Designing a nanobody against rice glutaredoxin S11

The target is the glutaredoxin domain of monothiol glutaredoxin-S11 from Oryza sativa subsp. japonica.

Target sequence: KERLESLVNFSTVMAFIKGTPEEPKCGFSGKLVHILKQEKIPFSSFDILTDDEVRQGLKLLSNWPSYPQLYINGELVGGSDIVMEMHKSGELKKVLSEKGIVA

Starting nanobody, numbered sequentially along the chain: EVQLVESGGGVVQPGGSLRLSCAASGFTISTYVMYWYRQAAGIERELIASITSSGGTDYVDSVKGRFTISRDNSENTMYLQMNSLRAEDTGLYYCAAASRTRGRVYTYWGQGTLVTVSS

Modelled complex:
Amino acid sequence: KERLESLVNFSTVMAFIKGTPEEPKCGFSGKLVHILKQEKIPFSSFDILTDDEVRQGLKLLSNWPSYPQLYINGELVGGSDIVMEMHKSGELKKVLSEKGIVA
Amino acid sequence: EVQLVESGGGVVQPGGSLRLSCAASGFTISTYVMYWYRQAAGIERELIASITSSGGTDYVDSVKGRFTISRDNSENTMYLQMNSLRAEDTGLYYCAAASRTRGRVYTYWGQGTLVTVSS
């Protein structure tokens, strides 16, 4: 539990994905990574396929049963689809600008 | 009271088709991202298809080309058309709805409908 909270707070923008940003193992994870890179958002990531304790534990902590999961300041923002909606509307950039992460 | 109710599950032979429905009450789906998840015995619940409020769709590779997610906002219902069904498609199918409001994600879940693909 404490480890999971430490991981979600590892960086301001923290992504839990299947695979790595260089080689996503799931189309949904790849879409999230693409959005973050396209917007030049600095982020850290964790490959939940490497650690089943994290994979199962974050589902419970967030009450969200699938990946990817994006966290900003330790709070769940959503999965790739919620983030895509935010990207299309301009809300993603607005939220990050308000937190000083991007210009 | 918010409720999502799945229907349309059943037993079907490999290669067959089924159409699942997810009827919403207590809220309107028009501003929600809608999802289908699948849970096979002994496996964690996994996202298989999504449809955004604007109609954009995504699928996991294993169902792409065989399953089609759709929504009918006037009937407040989401659908999953499943074609070319395989034994590995057997499981409980859940619908879900999510929206981000005031910086928080709110979700609603159905109870699931069973799909069994067997000869």
């Amino acid at each position: 539990k404490e480890r999971l909270e430490s991981l979600v707070n590892f960086s301001t923008v923290m992504a839990f994905i299947k695979g790595t940003p260089e080689e996503p193992k799931c189309g949904f994870s790849g879409k999230l990574v693409h959005i973050l890179k396209q917007e030049k958002i600095p982020f850290s990531s964790f490959d939940i396929l490497t650690d089943d304790e994290v994979r199962q534990g974050l589902k419970l902590l967030s009450n969200w049963p699938s990946y990817p999961q994006l966290y900003i300041n330790g709070e769940l923002v959503g999965g790739s689809d919620i983030v895509m909606e935010m990207h299309k509307s301009g809300e993603l950039k607005k939220v990050l600008s308000e937190k000083g992460i991007v210009a | 009271e918010v409720q999502l109710v799945e229907s349309g599950g059943g037993v079907v032979q490999p290669g067959g088709s089924l159409r699942l429905s997810c009827a919403a009450s207590g809220f309107t789906i028009s501003t929600y991202v809608m999802y289908w998840y699948r849970q096979a015995a002994g496996i964690e619940r996994e996202l298989i298809a999504s449809i955004t409020s604007s109609g954009g769709t995504d699928y996991v590779d294993s169902v792409k080309g065989r399953f089609t997610i759709s929504r009918d906002n006037s009937e407040n219902t989401m659908y999953l058309q499943m074609n070319s069904l395989r034994a590995e498609d057997t499981g409980l199918y859940y619908c879900a709805a999510a929206s981000r409001t005031r910086g928080r994600v709110y979700t609603y879940w159905g109870q699931g409908t069973l799909v069994t693909v067997s000869s």

All structures and binding effects described here are computed predictions, and nothing has been measured.

The first candidate carries S50L/T52K. In the binder's CDR2, Ser50 hydrogen-bonds to target Asp81, and Thr52 to target Glu85. Computed binding goes down sharply, and no reliable complex emerges. Losing polar partners for these acidic helix residues may be responsible, but the two mutations cannot be separated. The starting nanobody remains the parent sequence, which changes only when a candidate improves on it.

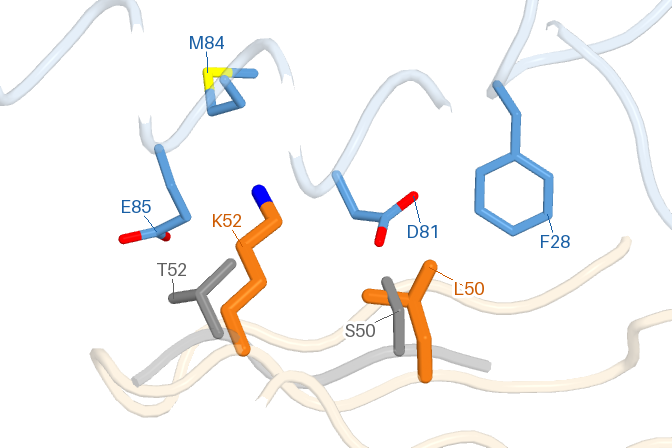
S50L/T52K near target Phe28, Asp81 and Glu85, with old side chains gray, new ones orange and target residues blue. Throughout, dashed lines are the polar contacts of just the one model drawn; some don't hold up in repeat predictions, and the text doesn't count them.

T52S/R100S alters binder Thr52, beside target Glu85, and Arg100 in CDR3. The arginine lies against target Val77, Ile82 and Met86, hydrogen-bonds to the Val77 backbone and forms a salt bridge with Glu91. Predicted binding is weaker, and the binder's placement is uncertain. Serine probably cannot match arginine's reach, although trimming Thr52 may contribute.

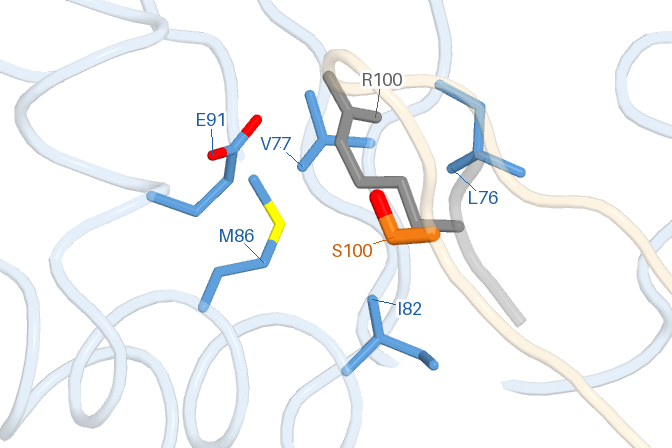
R100S with target Val77, Ile82, Met86 and Glu91.

S99G/R100M replaces the same arginine along with binder Ser99, which only grazes target Ile82. This candidate is predicted to bind far worse and has no dependable structure. Methionine lacks arginine's side-chain hydrogen-bond donors, and glycine may loosen the loop.

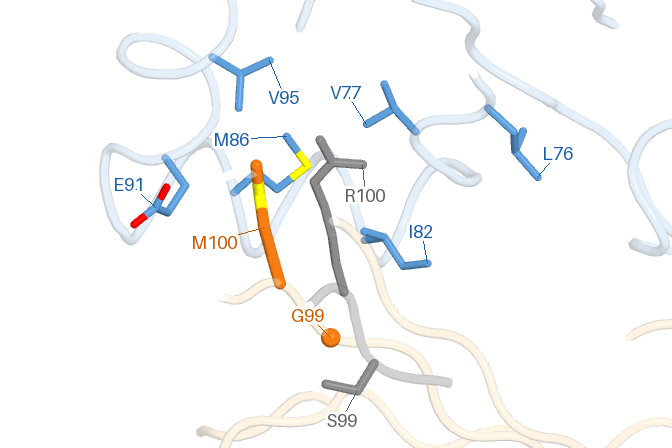
S99G/R100M with target Val77, Ile82, Met86 and Glu91.

In T52K/D58T, the binder exchanges Thr52, a partner of target Glu85, and Asp58, which touches target Phe28 and pairs with Lys31 but sits near the like-charged Asp81. Computed binding is about the same. The new Lys52 forms a salt bridge with target Asp81 while approaching the positive Lys31, and Thr58 hydrogen-bonds to that lysine. Gains and losses may cancel, but lysine at binder position 52 is tolerated in this setting.

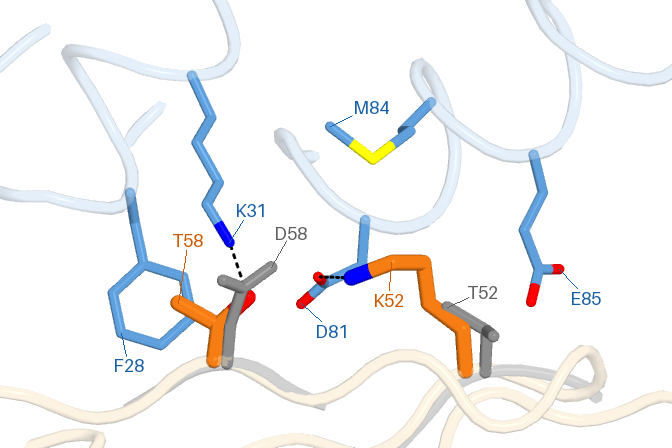
T52K/D58T among target Phe28, Lys31, Asp81 and Glu85.

S99I enlarges the binder serine that brushes target Ile82. Predicted binding hardly changes. Ile99 makes no lasting contact, and binder Ser54 gains hydrogen bonds to target Glu85 and Lys88. The salt bridge from binder Arg100 to target Glu91 disappears, suggesting that it is dispensable.

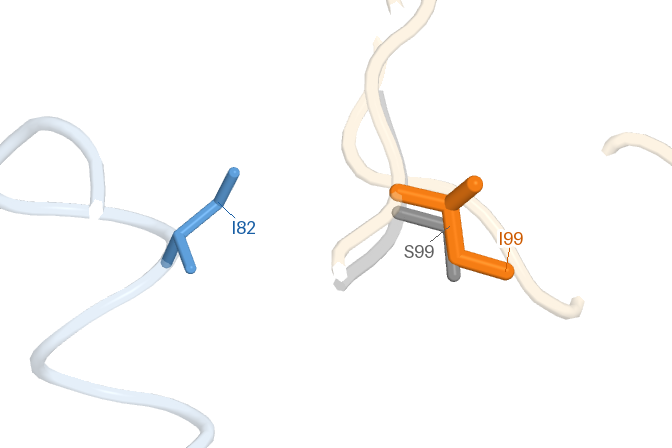
S99I beside target Ile82.

V105G removes a CDR3 side chain that rests on target Trp64. Computed binding goes down steeply, leaving no trustworthy model of the complex. The valine may provide nonpolar cover for the tryptophan, help hold CDR3 in shape, or both.

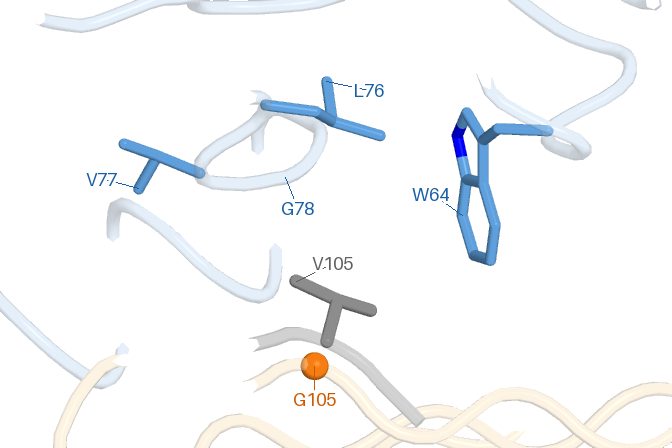
V105G with target Trp64, Leu76, Val77 and Gly78.

Next comes V33W/S54N/R100D. Binder Val33, in CDR1, sits against target Ile82 and Glu85, Ser54 skims target Glu85 and Lys88, and Arg100 reaches the target strand at Val77. Predicted binding is far weaker, with no settled arrangement. Tryptophan may crowd the helix and aspartate may be repelled by the acidic surface, though neither effect is isolated.

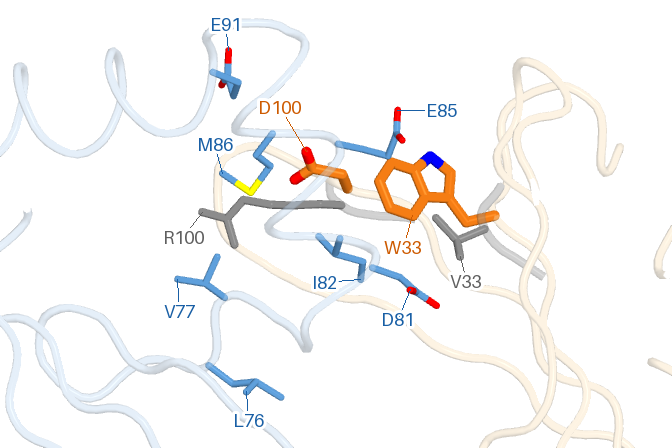
V33W/R100D with target Val77, Ile82, Glu85 and Glu91.

D58M/A98L/R100Y changes the binder's Asp58, beside target Phe28 and Lys31, its Ala98, against target Trp64, and its Arg100, on target Val77, Ile82 and Met86. The candidate is predicted to bind much worse, and its contacts cannot be assigned reliably. Every candidate lacking Arg100 has lost ground, which suggests that the arginine matters, though other mutations always accompany its removal.

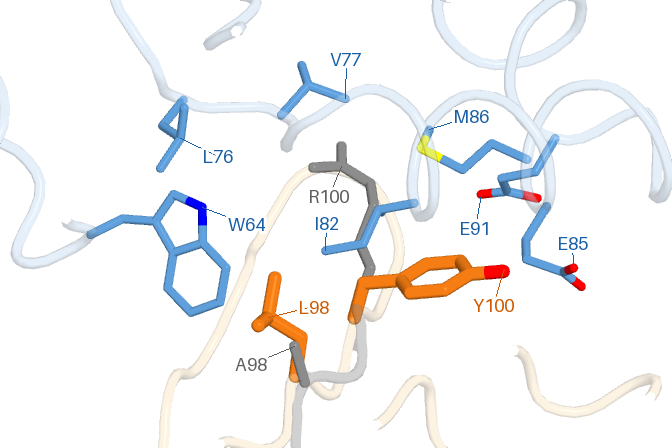
A98L/R100Y with target Trp64, Val77, Ile82 and Met86.

V33M lengthens the binder side chain facing target Ile82 and Glu85. Computed binding goes down, and the binding geometry becomes uncertain. The space against this helix probably suits a compact residue.

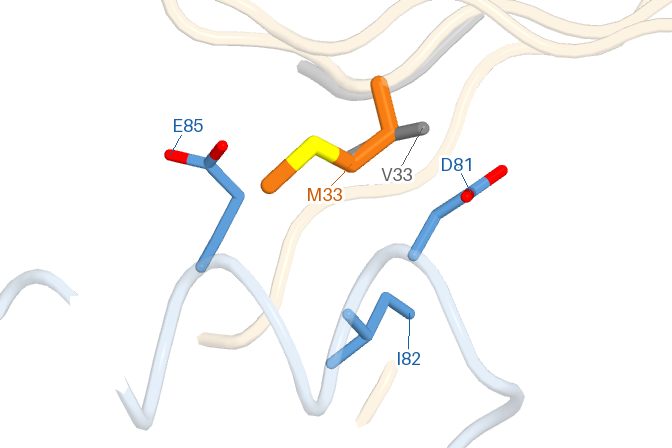
V33M beside target Asp81, Ile82 and Glu85.

S50N/S54H replaces binder Ser50, which bonds to target Asp81, and Ser54, at the fringe of target Glu85 and Lys88. Predicted binding is essentially unchanged. Asn50 touches the target only lightly, and His54 has no steady partner. A new hydrogen bond from binder Tyr35 to target Asp81 may compensate.

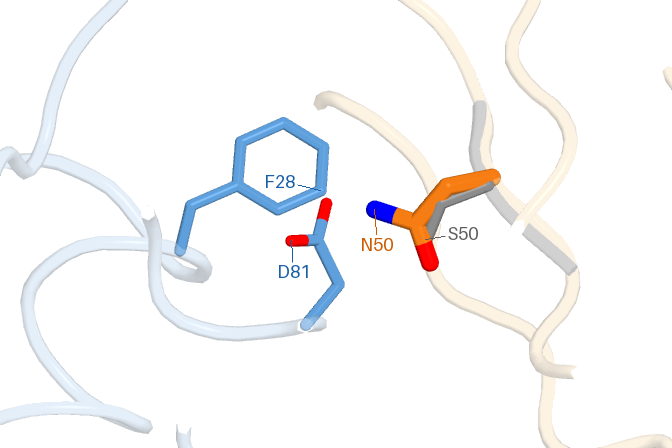
S50N with target Phe28 and Asp81.

D58N/V105I neutralizes the binder aspartate paired with target Lys31 and enlarges the valine on target Trp64. Computed binding goes up, and this candidate becomes the parent sequence. Asn58 loses the salt bridge but stays on target Phe28, now joined by binder Ser50 and Val60, while Ile105 reaches target Leu76. Less repulsion from target Asp81 and added nonpolar contact are both plausible causes.

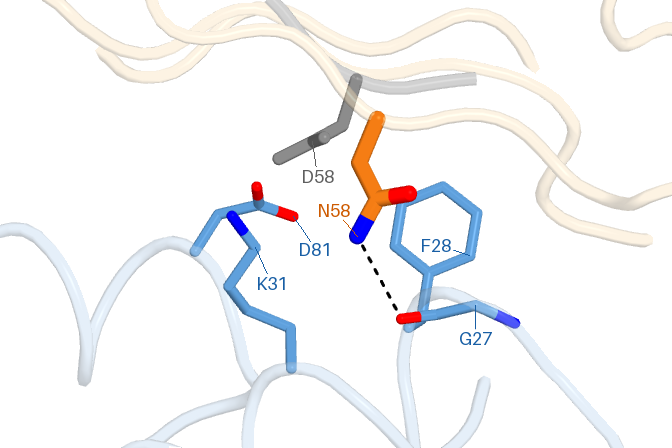
D58N with target Gly27, Phe28, Lys31 and Asp81.

N58D/S99R/Y106S changes the binder's Asn58 on target Phe28, its Ser99 near target Ile82, and its Tyr106, which has no stable target contact. Predicted binding is slightly weaker. Asp58 regains the salt bridge to target Lys31, while Arg99 and Ser106 add no contacts. Binder Ser50 and Val60 leave target Phe28, and binder Tyr35 leaves target Trp64, which may outweigh that gain.

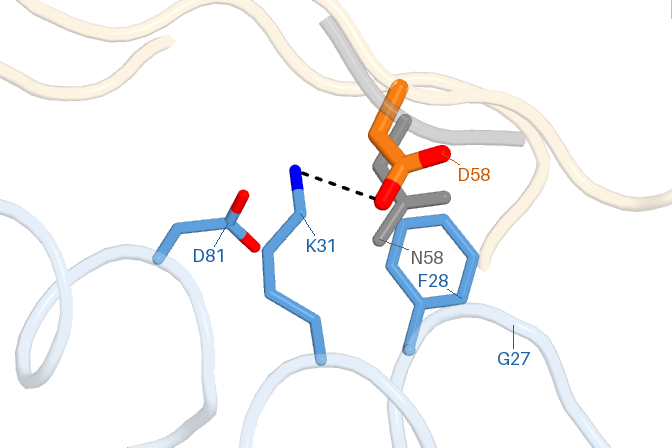
N58D with target Gly27, Phe28, Lys31 and Asp81.

S99R alone replaces the binder serine that lightly touches target Ile82. The candidate is predicted to bind slightly better, so Arg99 joins the parent sequence. It has no persistent target partner, and the contacts do not explain the gain.

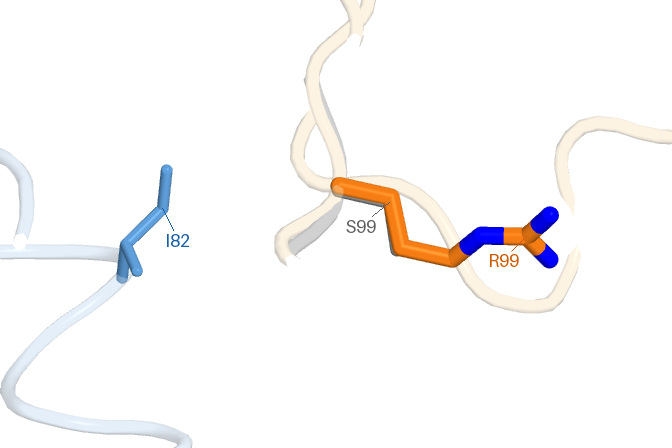
S99R beside target Ile82.

G56D/Y106S/T107F alters binder Gly56 and Tyr106, neither in steady contact with the target, and Thr107, which lies on target Trp64. Predicted binding is stronger, and all three mutations enter the parent sequence. Asp56 forms a salt bridge with target Lys88, Phe107 covers target Trp64 and Pro65, and Ser106 finds no partner. The charge pair and the broad aromatic surface could each help, but their shares are unknown.

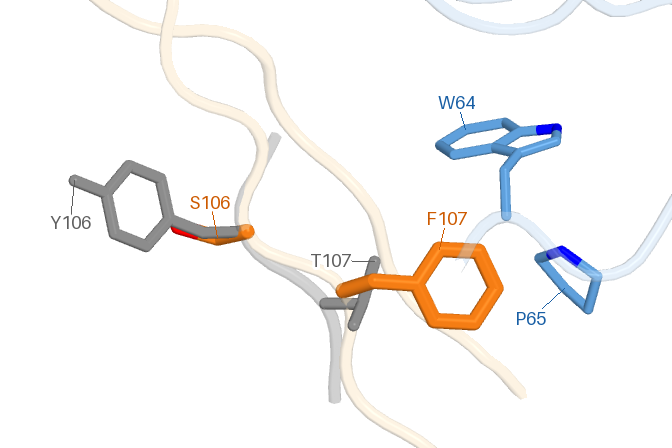
Y106S/T107F with target Trp64 and Pro65.

V33T/N58D/I105G touches all three binder loops. In the parent sequence, Val33 meets target Asp81 and Glu85, Asn58 meets target Phe28 and bonds to the Gly27 backbone, and Ile105 spans target Trp64 and Leu76. Computed binding goes down greatly. Thr33 keeps only target Asp81, Asp58 pairs with target Lys31, and the Gly105 backbone bonds to target Ser62 and Asn63. Those bonds apparently cannot replace the lost nonpolar contact, in line with V105G, although the other mutations may share the cost.

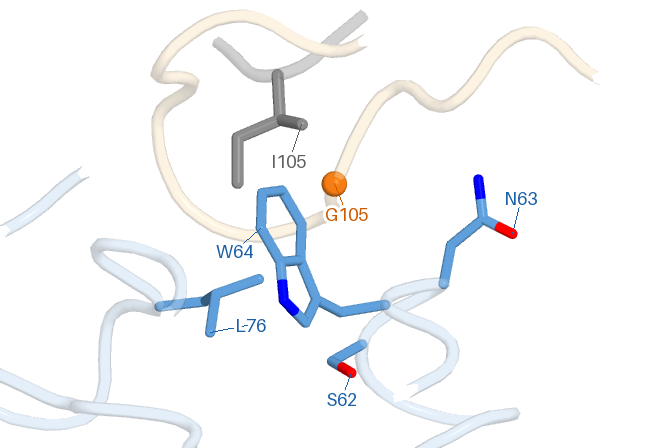
I105G with target Ser62, Asn63, Trp64 and Leu76, the old binder overlaid on the new pose.

V33S puts a small polar residue in place of the binder valine against target Asp81 and Glu85. This candidate is predicted to bind worse. Ser33 hydrogen-bonds to target Asp81, but binder Ser50 loses its own bond there, and the binder's Ser53 backbone releases target Glu85. Taken with V33M, this suggests that valine's size and shape seat the neighboring residues well.

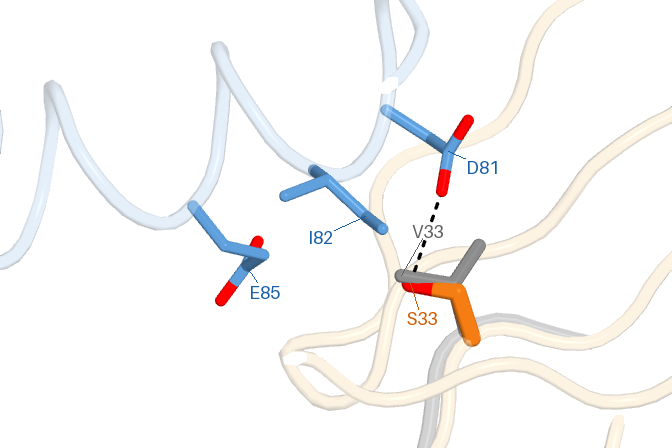
V33S beside target Asp81, Ile82 and Glu85.

N58D alone changes the binder asparagine that touches target Phe28 and bonds to the Gly27 backbone. Predicted binding is weaker. Asp58 trades that bond for a salt bridge to target Lys31, and binder Ser50 loses its contacts with target Phe28 and Asp81. A neutral amide probably suits this spot because it can donate a hydrogen bond and brings no negative charge near target Asp81.

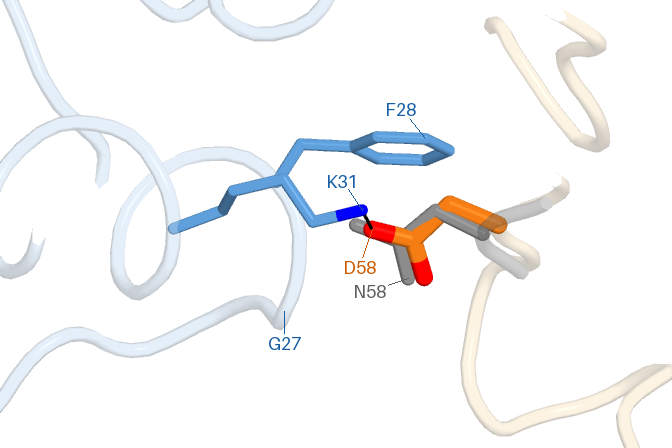
N58D with target Gly27, Phe28 and Lys31.

The best design carries G56D/D58N/S99R/V105I/Y106S/T107F. It is predicted to bind far better than the starting nanobody, and its interface is modelled with confidence.

Final sequence: EVQLVESGGGVVQPGGSLRLSCAASGFTISTYVMYWYRQAAGIERELIASITSSGDTNYVDSVKGRFTISRDNSENTMYLQMNSLRAEDTGLYYCAAARRTRGRISFYWGQGTLVTVSS

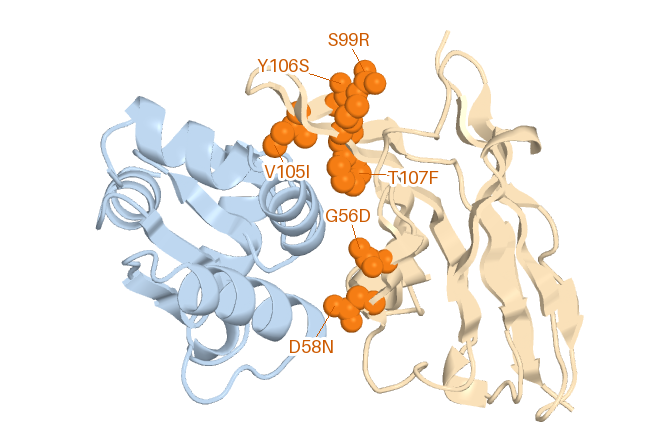
The whole final complex, with the target pale blue, the binder pale orange and side chains that differ from the start as orange spheres.

The predictions favor a binder that covers target Trp64, Pro65 and Leu76 with nonpolar side chains, here Ala98, Ile105, Phe107 and Trp109. They also favor keeping binder Arg100, which bonds to the target backbone at Leu76 and Val77 and lies across Ile82 and Met86. Along the target helix bearing Asp81, Glu85 and Lys88, the preferred binder offers a compact Val33, small polar residues at 50 and 52 to 54, and an acidic Asp56. Around target Phe28, it places Leu47, Val60 and a neutral Asn58. In the binder framework, Tyr37 bonds to target Ser66 and Glu44 pairs with target Arg55 and Lys59, though neither position is tested by mutation.

The predictions argue against glycine at binder position 105, aspartate at 58 despite its salt bridge, and either a longer or a small polar residue at 33. Replacing Arg100 also looks costly, although that evidence comes only from combined mutations.